# Reading a nanobody interface on an azoreductase

A protein surface that mixes small nonpolar residues with charged ones poses a chemical problem: a binder must cover the former while still satisfying the latter. The site studied here, on an FMN-dependent NADPH-azoreductase from Actinomycetes, was such a surface. It was largely helical, with alanines lying among glutamates, arginines and a histidine.

Target sequence: MHTVQEPTIVGVGGTVRPDSSSERALRAVLENVRAHGARTELFTARDLGFAMYEPDLAHRCPSATAFLDAVRRADGVLISTPGYHGGLSGLLKNALDYLQDLAGDDRPYLHGRAVGCIVSAYGPQAGVTTLTSLRSTVHALRGWPTPLGVVVDSTAQPFAADGRVADRKLAAQLATVAEQVARFATAEIRTVA

Starting nanobody (VHH) sequence: QVQLVESGGGLVQPGGSLRLSCAASGSNFTIYVMGWYRQAPGKQRELVAHIGSLGATYYADSVKGRFTISRDNAKNTVYLQMNSLKPEDTAVYYCNEGIVVLVDPSGGPLLLEESWGQGTQVTVSS

This is the structural model for those sequences.
């Protein structure tokens, strides 16, 4: 039987609130890609609570180091953010600013990785504005935003109490983003190997 | 709408082997977890195995070690290799595709079951 090196997909996002729509969406899409056969690592708000990025500091705390090491290993990335004032949450933006520490790597920042973008907002217009901002940030970090970005309308009860994706359209959208990230990651692994 | 067409069923003796195939028509084959289910006379349909697009597999306890699920994403086809067949494997085998909506840590993915095939009969008899 043939074995294929499974890609590593890193999920980043959520809010400090437990059971937020952005955290539930992140878990759902990351679990989707894992159920398909990827290795996964998850970074939620509890994992991203490190200091405001400052480029000249000599030391990074253990949680920031763990995050950076995970991105180094990543073959693909999934980002889930609430929409705050038309952009990413400050928590997420700070985590992404830390990717400057990877500037000297063989794959700097998000180079060589597809990035799935998921936004949770109150209503579709606010979600689209944030999604545009997130995709622009991903491009600036040399990442490949997937063709589909997902807006989760927090007011539509998109998740059941147990975390199950309750809306069929949302489930298909998350599955599509997961597949787009995984397909790119698999193709990239084969060209490196 | 996606059509799923199973083939490869038949009559075999205990200890024999069969290979089932399921061809899916349509786009987006790789967003689905593909599965084989079976239904014996008078029983409810039960999961036999499923496989993700990147190769993650799950098997029912009753078939572990004897059955192997595989898929060819370029051909939109899923296979079930059935070895060491027993009379209790006698059933109609159905191909299915589903979208993951939850992953239970203890039980694997919960799927929205999108499409079913017509089934293929497997009979294991002396």
């Amino acid at each position: 039987m043939h074995t294929v090196q499974e890609p590593t997909i890193v999920g980043v996002g959520g809010t400090v609130r437990p059971d937020s729509s952005s955290e539930r969406a992140l878990r759902a899409v990351l679990e989707n890609v894992r159920a398909h056969g990827a290795r996964t690592e998850l970074f939620t708000a509890r994992d991203l609570g490190f200091a405001m990025y400052e480029p000249d500091l000599a030391h990074r705390c253990p949680s920031a180091t763990a995050f950076l090491d995970a991105v180094r290993r990543a073959d693909g990335v999934l980002i889930s953010t609430p929409g705050y004032h038309g952009g990413l949450s400050g928590l997420l933006k700070n985590a992404l600013d830390y990717l400057q520490d990877l500037a000297g790597d063989d794959r700097p920042y998000l180079h060589g990785r597809a990035v799935g973008c998921i936004v949770s907002a109150y209503g579709p217009q606010a979600g689209v504005t944030t999604l545009t901002s997130l995709r622009s940030t991903v491009h600036a970090l040399r990442g490949w935003p997937t063709p589909l970005g997902v807006v989760v309308d927090s007011t539509a009860q998109p998740f059941a109490a147990d975390g199950r994706v309750a809306d069929r359209k949302l489930a298909a959208q998350l599955a599509t983003v997961a597949e787009q990230v995984a397909r790119f990651a698999t193709a990239e692994i084969r060209t490196v190997a | 709408q996606v059509q799923l067409v199973e083939s490869g069923g038949g009559l075999v003796q205990p200890g024999g082997s069969l290979r089932l195939s399921c061809a899916a028509s349509g786009s987006n084959f790789t967003i689905y977890v593909m599965g084989w289910y079976r239904q014996a006379p008078g029983k409810q349909r039960e999961l036999v195995a499923h496989i993700g697009s990147l190769g993650a597999t799950y098997y029912a306890d009753s078939v572990k070690g004897r059955f192997t699920i595989s898929r060819d994403n370029a051909k939109n086809t899923v296979y079930l290799q059935m070895n060491s067949l027993k009379p209790e494997d006698t059933a109609v085998y159905y191909c299915n595709e589903g979208i993951v909506v939850l992953v239970d840590p203890s039980g694997g993915p919960l799927l929205l079951e999108e499409s079913w095939g017509q089934g293929t009969q497997v009979t294991v008899s002396s």

Residues were numbered sequentially along each chain, without an antibody numbering scheme. All structures and effects described here came from a structural model and are plausible predictions, unverified by experiment. Each variant was made from the best design so far, called the parent, and compared with it. Every substitution was in the binder.

## CDR2 and CDR3 against the target helices

L54F was predicted to bind far worse than the parent. The binder's L54, in CDR2, lay against target P7, H36, G37, A38 and A182, and formed a backbone hydrogen bond with H36. Phenylalanine kept that bond but lost P7 and A38, suggesting that a flat ring fitted this patch less well than a branched aliphatic side chain.

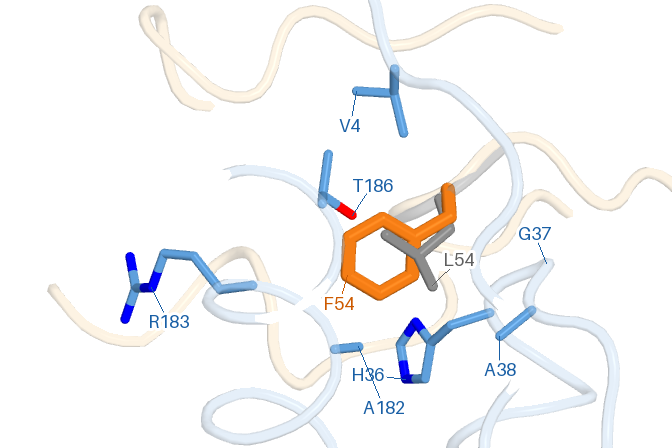
L54F near target H36, G37, A38 and A182, with the old side chain gray, the new one orange and target residues blue. These views use one predicted model apiece and draw its polar contacts as dashes; some don't hold up in repeat predictions, and the text doesn't count them.

I99R also ranked far lower. In the parent, this CDR3 isoleucine rested on target A171 and A172, but the variant could not be placed reliably. A long, charged side chain was probably ill suited to a surface of methyl groups, particularly with target R168 nearby.

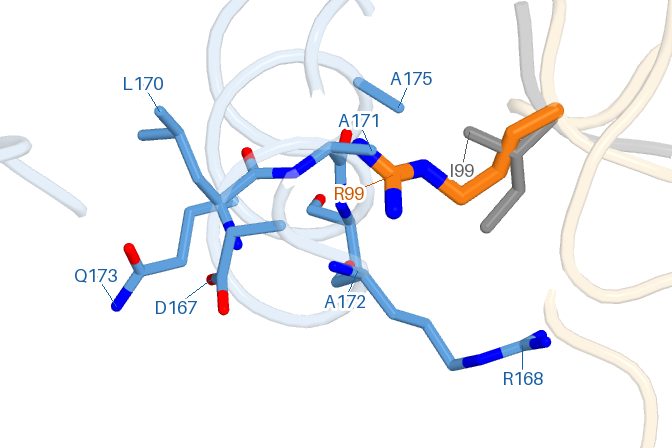
I99R laid onto the parent's pose, near target R168, A171, A172 and A175.

S53R+A56V+L110P was strongly disfavored by the calculation. The binder's S53 and A56 had both hydrogen-bonded to target H36, while L110 in CDR3 only grazed target R164. The model found no dependable arrangement for the variant. Crowding around the histidine or a proline-stiffened CDR3 could each have contributed.

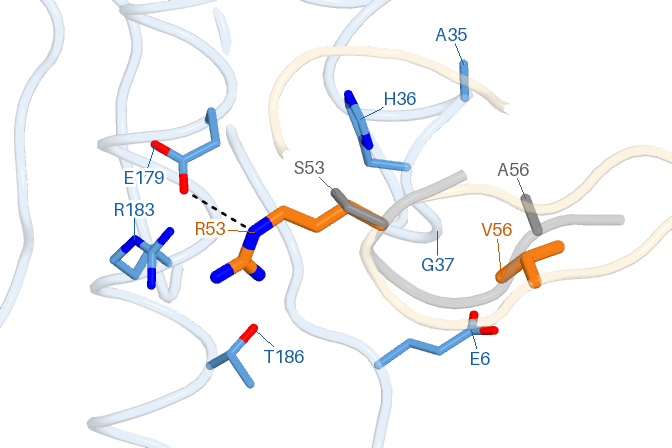
S53R and A56V near target A35, H36, G37 and R183.

With Y32F+G52N+I99V, predicted binding was much weaker. Binder Y32 (CDR1) and G52 (CDR2) had made only glancing contact around target H36, and I99 had covered the alanine pair. Again the binding geometry was uncertain. Valine offered less nonpolar surface and asparagine needed more room than glycine, but the effects could not be separated.

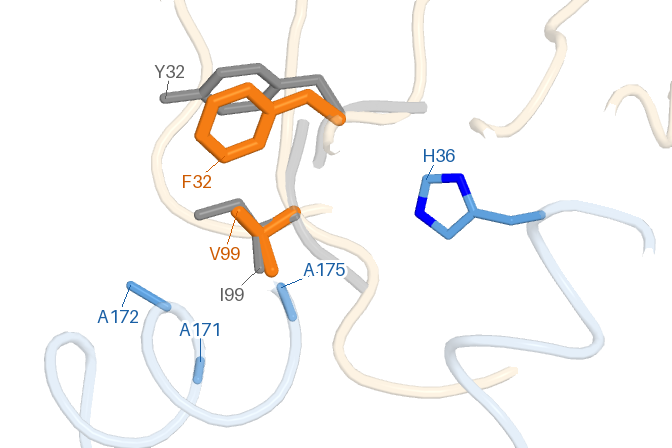
I99V and Y32F laid onto the parent's pose, near target H36, A171, A172 and A175.

## CDR1 and CDR2 around target H36 and E179

I31E was predicted to bind worse. The CDR1 isoleucine had lain against target A175 and E179, with a backbone-mediated hydrogen bond to target H36. Glutamate gave up the H36 bond and the A175 contact, and hydrogen-bonded to target T176 instead. It also placed a negative charge beside E179, a repulsion that the new bond apparently did not repay.

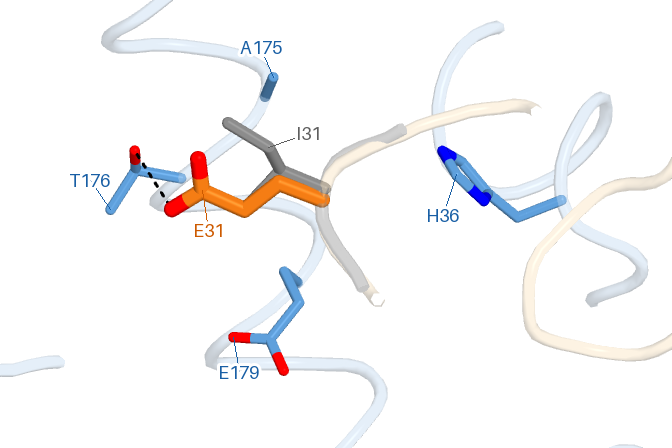
I31E near target H36, A175, T176 and E179.

L54P ranked far below the parent. In place of leucine's broad contact, proline touched only target H36 and T186. The backbone bond from position 54 to H36 disappeared, as did hydrogen bonds to H36 from binder S53 and G55. Proline has no amide hydrogen and restricts the backbone, so it probably distorted this part of CDR2.

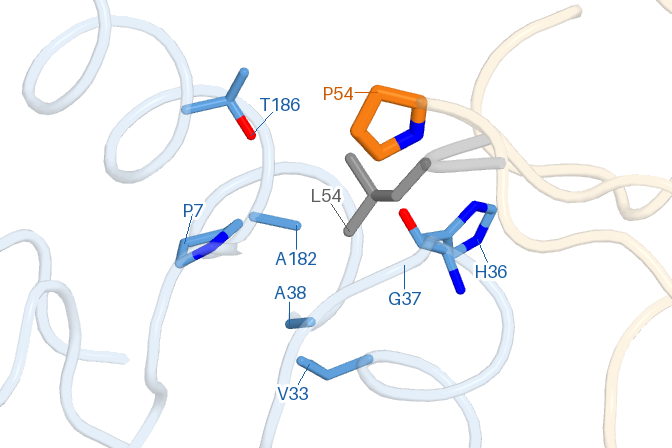
L54P near target P7, H36, G37, A38, A182 and T186.

Y32F, on its own, left predicted binding about the same. Both rings only brushed target H36, so the tyrosine hydroxyl appeared dispensable. This pointed to G52N, I99V or their combination as the likelier cause of the earlier triple variant's decline.

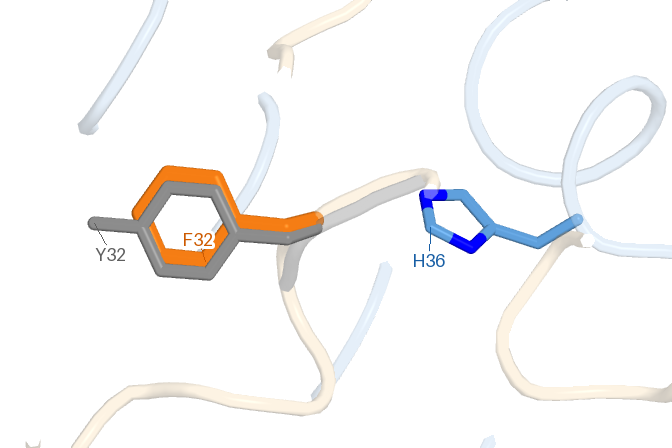
Y32F beside target H36.

L54W was predicted to bind much more weakly. Tryptophan retained the backbone bond to target H36 and the contact with A182, but left P7, G37 and A38 for E179 and T186. Binder G55 also lost its bond to H36. Like phenylalanine, the larger ring seemed unable to settle where leucine had.

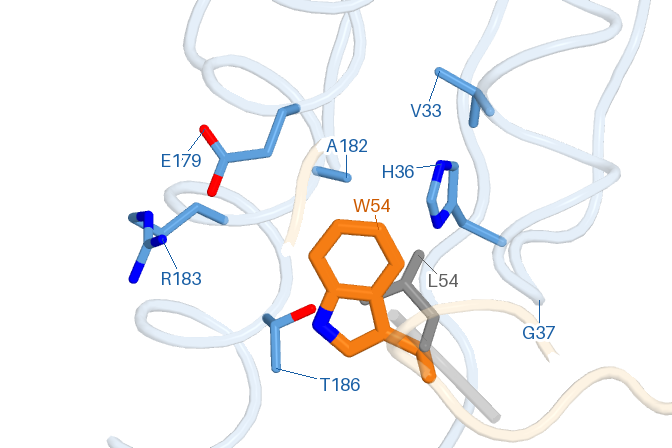
L54W near target H36, G37, E179, A182 and T186.

## The charged edges of the site

L112I ranked higher and became the new parent. Both isomers at this CDR3 position lay against target R168, whose side chain has a nonpolar stretch beneath its charged tip. Moving the branch point may have improved the fit or steadied the loop, although the contacts did not reveal a cause.

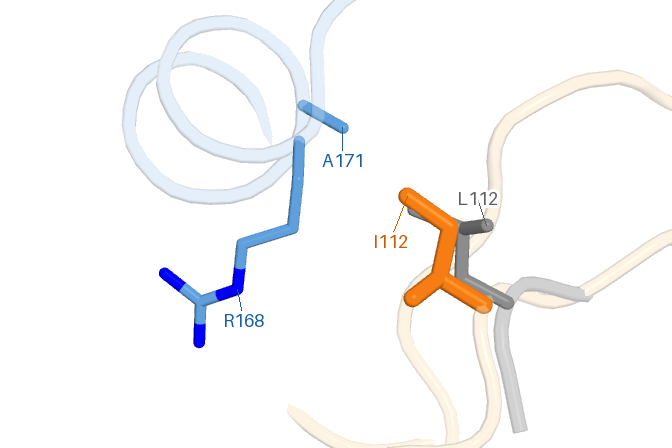
L112I near target R168 and A171.

S53R+V103I+L110I was predicted to bind far worse. In CDR3, I103 added target R34 and A35 to valine's contact with E31, and I110 remained marginal at target R164. Binder R53 kept only one kind of link to target H36, the backbone-mediated hydrogen bond, and came close to the like charge of target R183. Backbone bonds from binder A56 to H36 and from V101 to target V165 were lost. The arginine was a plausible culprit, though it was never tested alone.

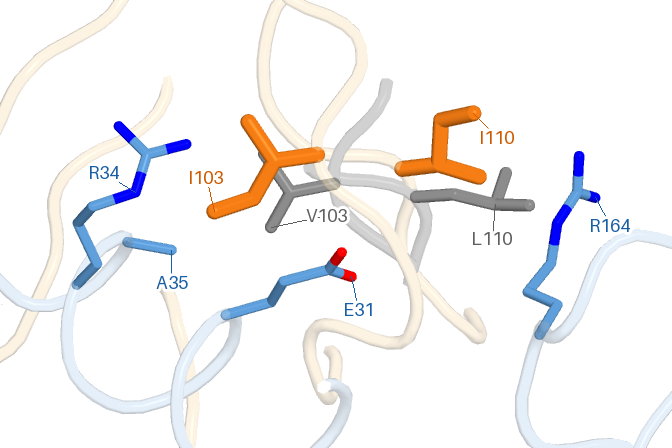
V103I and L110I near target E31, R34, A35 and R164.

T30R+V103L+L110N was favored by the calculation, and all three substitutions were carried forward. In CDR1, threonine's hydrogen bond to target E179 became an arginine salt bridge, despite the nearby positive charge of target R183. Binder L103 extended valine's contact with target E31 to R34 and A35 and added a backbone-mediated bond to E31. Binder N110 met target R164 more fully than leucine had. Any of these could have helped, so the gain belonged to the set.

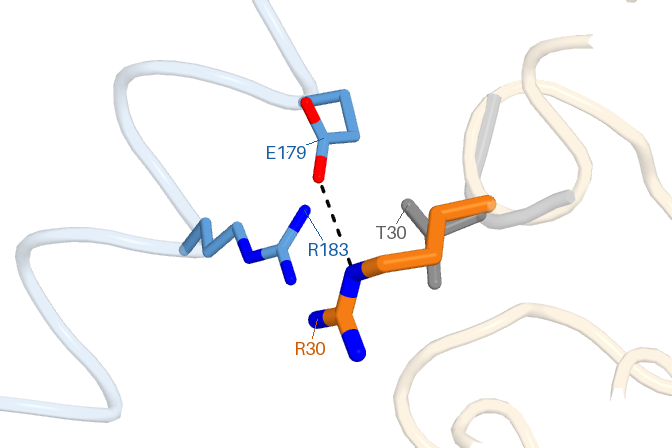
T30R near target E179 and R183.

## Binder positions 32 and 102

For Y32Q, predicted binding was far weaker. Glutamine, like tyrosine, scarcely reached target H36, so direct contact did not explain the result. Elsewhere, binder L54 lost target A182, V101 lost its backbone bond to target V165, and L102 left target R164. Since phenylalanine had been tolerated, an aromatic ring here may have supported the binder's own loops.

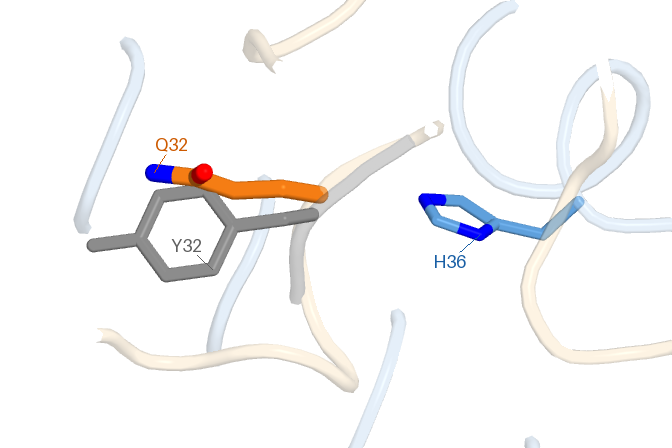
Y32Q beside target H36.

L102V ranked lower than the parent. The shorter CDR3 side chain still touched target R164, but binder V101 no longer did, and binder A56 lost its backbone bond to target H36. Small gains elsewhere, including binder I99 reaching target A175, apparently did not compensate. Valine may have covered the arginine less well.

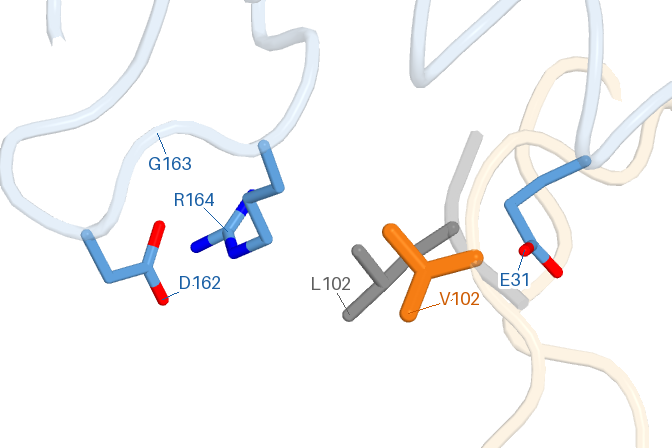
L102V near target E31, D162, G163 and R164.

L102Y was predicted to bind more tightly, and it joined the parent. Tyrosine also lay against target R164, and an aromatic face can pair well with an arginine side chain. Binder V100 gained a backbone-mediated bond to target N32, I112 reached target A171, and E113 met target R168. Meanwhile, binder V101 lost its backbone bond to target V165 and L103 let go of target E31. The benefit may therefore have involved a resettling of CDR3 as well as the ring itself.

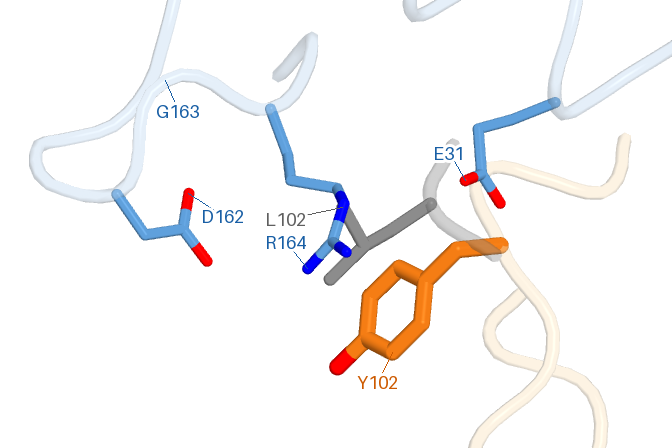
L102Y near target E31, D162, G163 and R164.

## The nonpolar contacts and their neighbors

V100Q+V101Y+Y102W ranked much lower. Binder Q100 kept the backbone-mediated bond to target N32 but lost valine's snug contact with N32 and A35. Binder Y101 retained target R164 and V165, added A28, and hydrogen-bonded to the V165 backbone. Binder W102 abandoned R164 for target R34 and A35. Enlarging three consecutive residues may have overfilled this stretch, though no single substitution could be blamed.

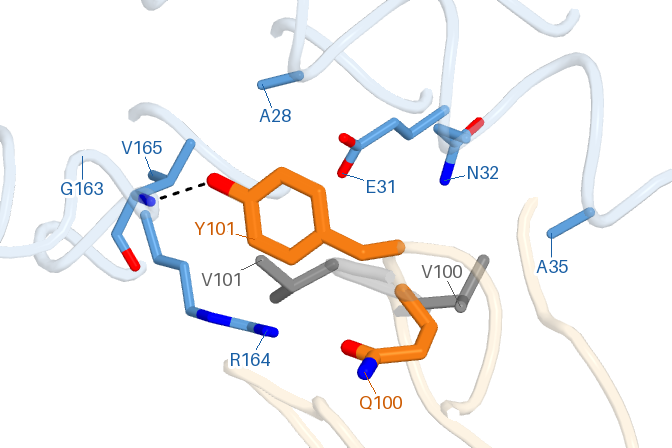
V101Y and V100Q near target A28, N32, A35, R164 and V165.

V33S was disfavored by the calculation. The CDR1 valine had rested against target H36, which the smaller, polar serine hardly reached. Binder V101 also lost target R164, and I112 lost target A171. Nonpolar cover for the histidine ring seemed to matter alongside the hydrogen bonds around it.

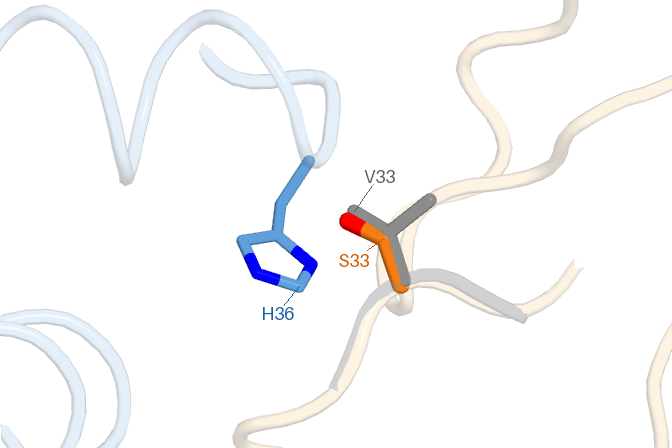
V33S beside target H36.

I99Y was predicted to bind far more weakly. Tyrosine touched the same target alanines as the parent's isoleucine, A171, A172 and A175, but binder V101 lost target R164 and I112 lost A171. The bulky ring may have displaced its CDR3 neighbors. Together with I99R, this suggested a preference for a compact aliphatic residue.

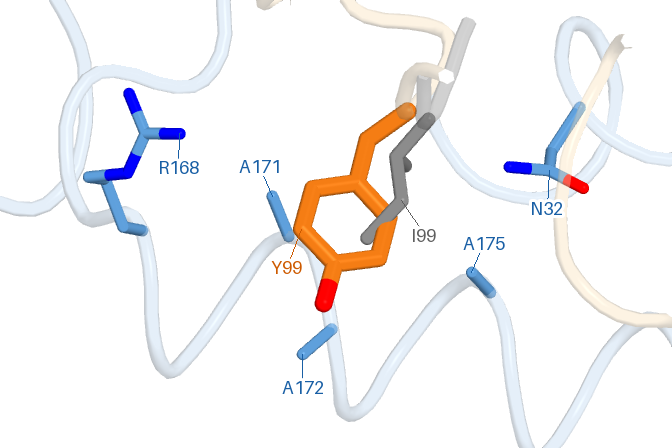
I99Y near target R168, A171, A172 and A175.

R30Q+G52L+L103F ranked far lower, and the model could not position it with confidence. Glutamine removed the charge that had paired with target E179. Leucine added bulk where glycine had skirted target A35 and H36, and phenylalanine enlarged the residue resting on A35. Both variants that replaced binder G52 fared badly, but each carried other substitutions, so a need for glycine remained unproven.

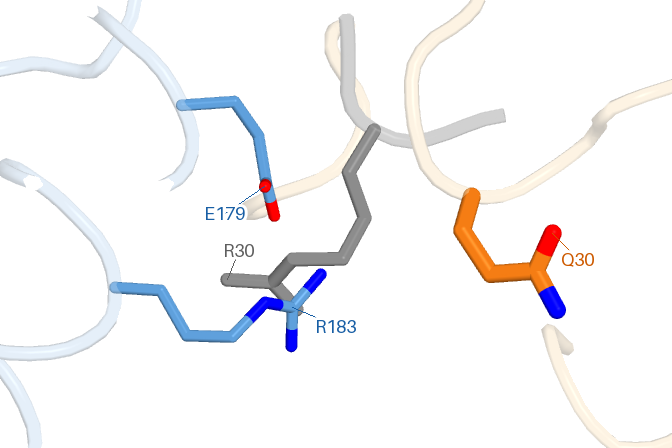
R30Q near target E179 and R183.

## What the target asked of a binder

The best design carried T30R+L102Y+V103L+L110N+L112I. It was predicted to bind far better than the starting nanobody, with a confidently modelled interface.

Best sequence: QVQLVESGGGLVQPGGSLRLSCAASGSNFRIYVMGWYRQAPGKQRELVAHIGSLGATYYADSVKGRFTISRDNAKNTVYLQMNSLKPEDTAVYYCNEGIVVYLDPSGGPNLIEESWGQGTQVTVSS

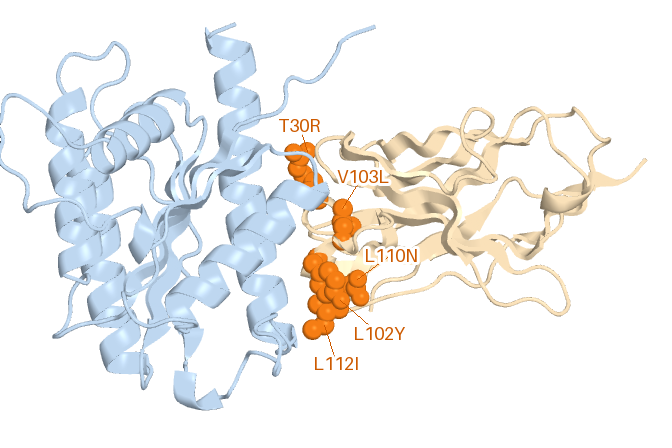
The whole final complex, with the target pale blue, the binder pale orange and side chains that differ from the start shown as orange spheres.

The predictions favored an interface organized around target H36, with hydrogen bonds from binder I31 and residues 53 to 56, and nonpolar cover from V33. Leucine at binder position 54 fitted the adjoining patch better than proline or either aromatic tried. Isoleucine suited position 31, against target A175 and E179, and position 99, over the target's alanines. An aromatic ring at position 32 appeared important despite little direct contact.

At the edges, the calculation favored binder Y102 against target R164 and I112 against target R168, which also formed a salt bridge with binder E113. Binder R30, paired with target E179, was favored as part of a set with L103 and N110.

The predictions argued against negative charge at binder position 31, arginine or tyrosine at 99, serine at 33, glutamine at 32 and valine at 102. Less conclusively, they discouraged arginine at 53, larger residues at 52, and enlarging positions 100 to 102 together.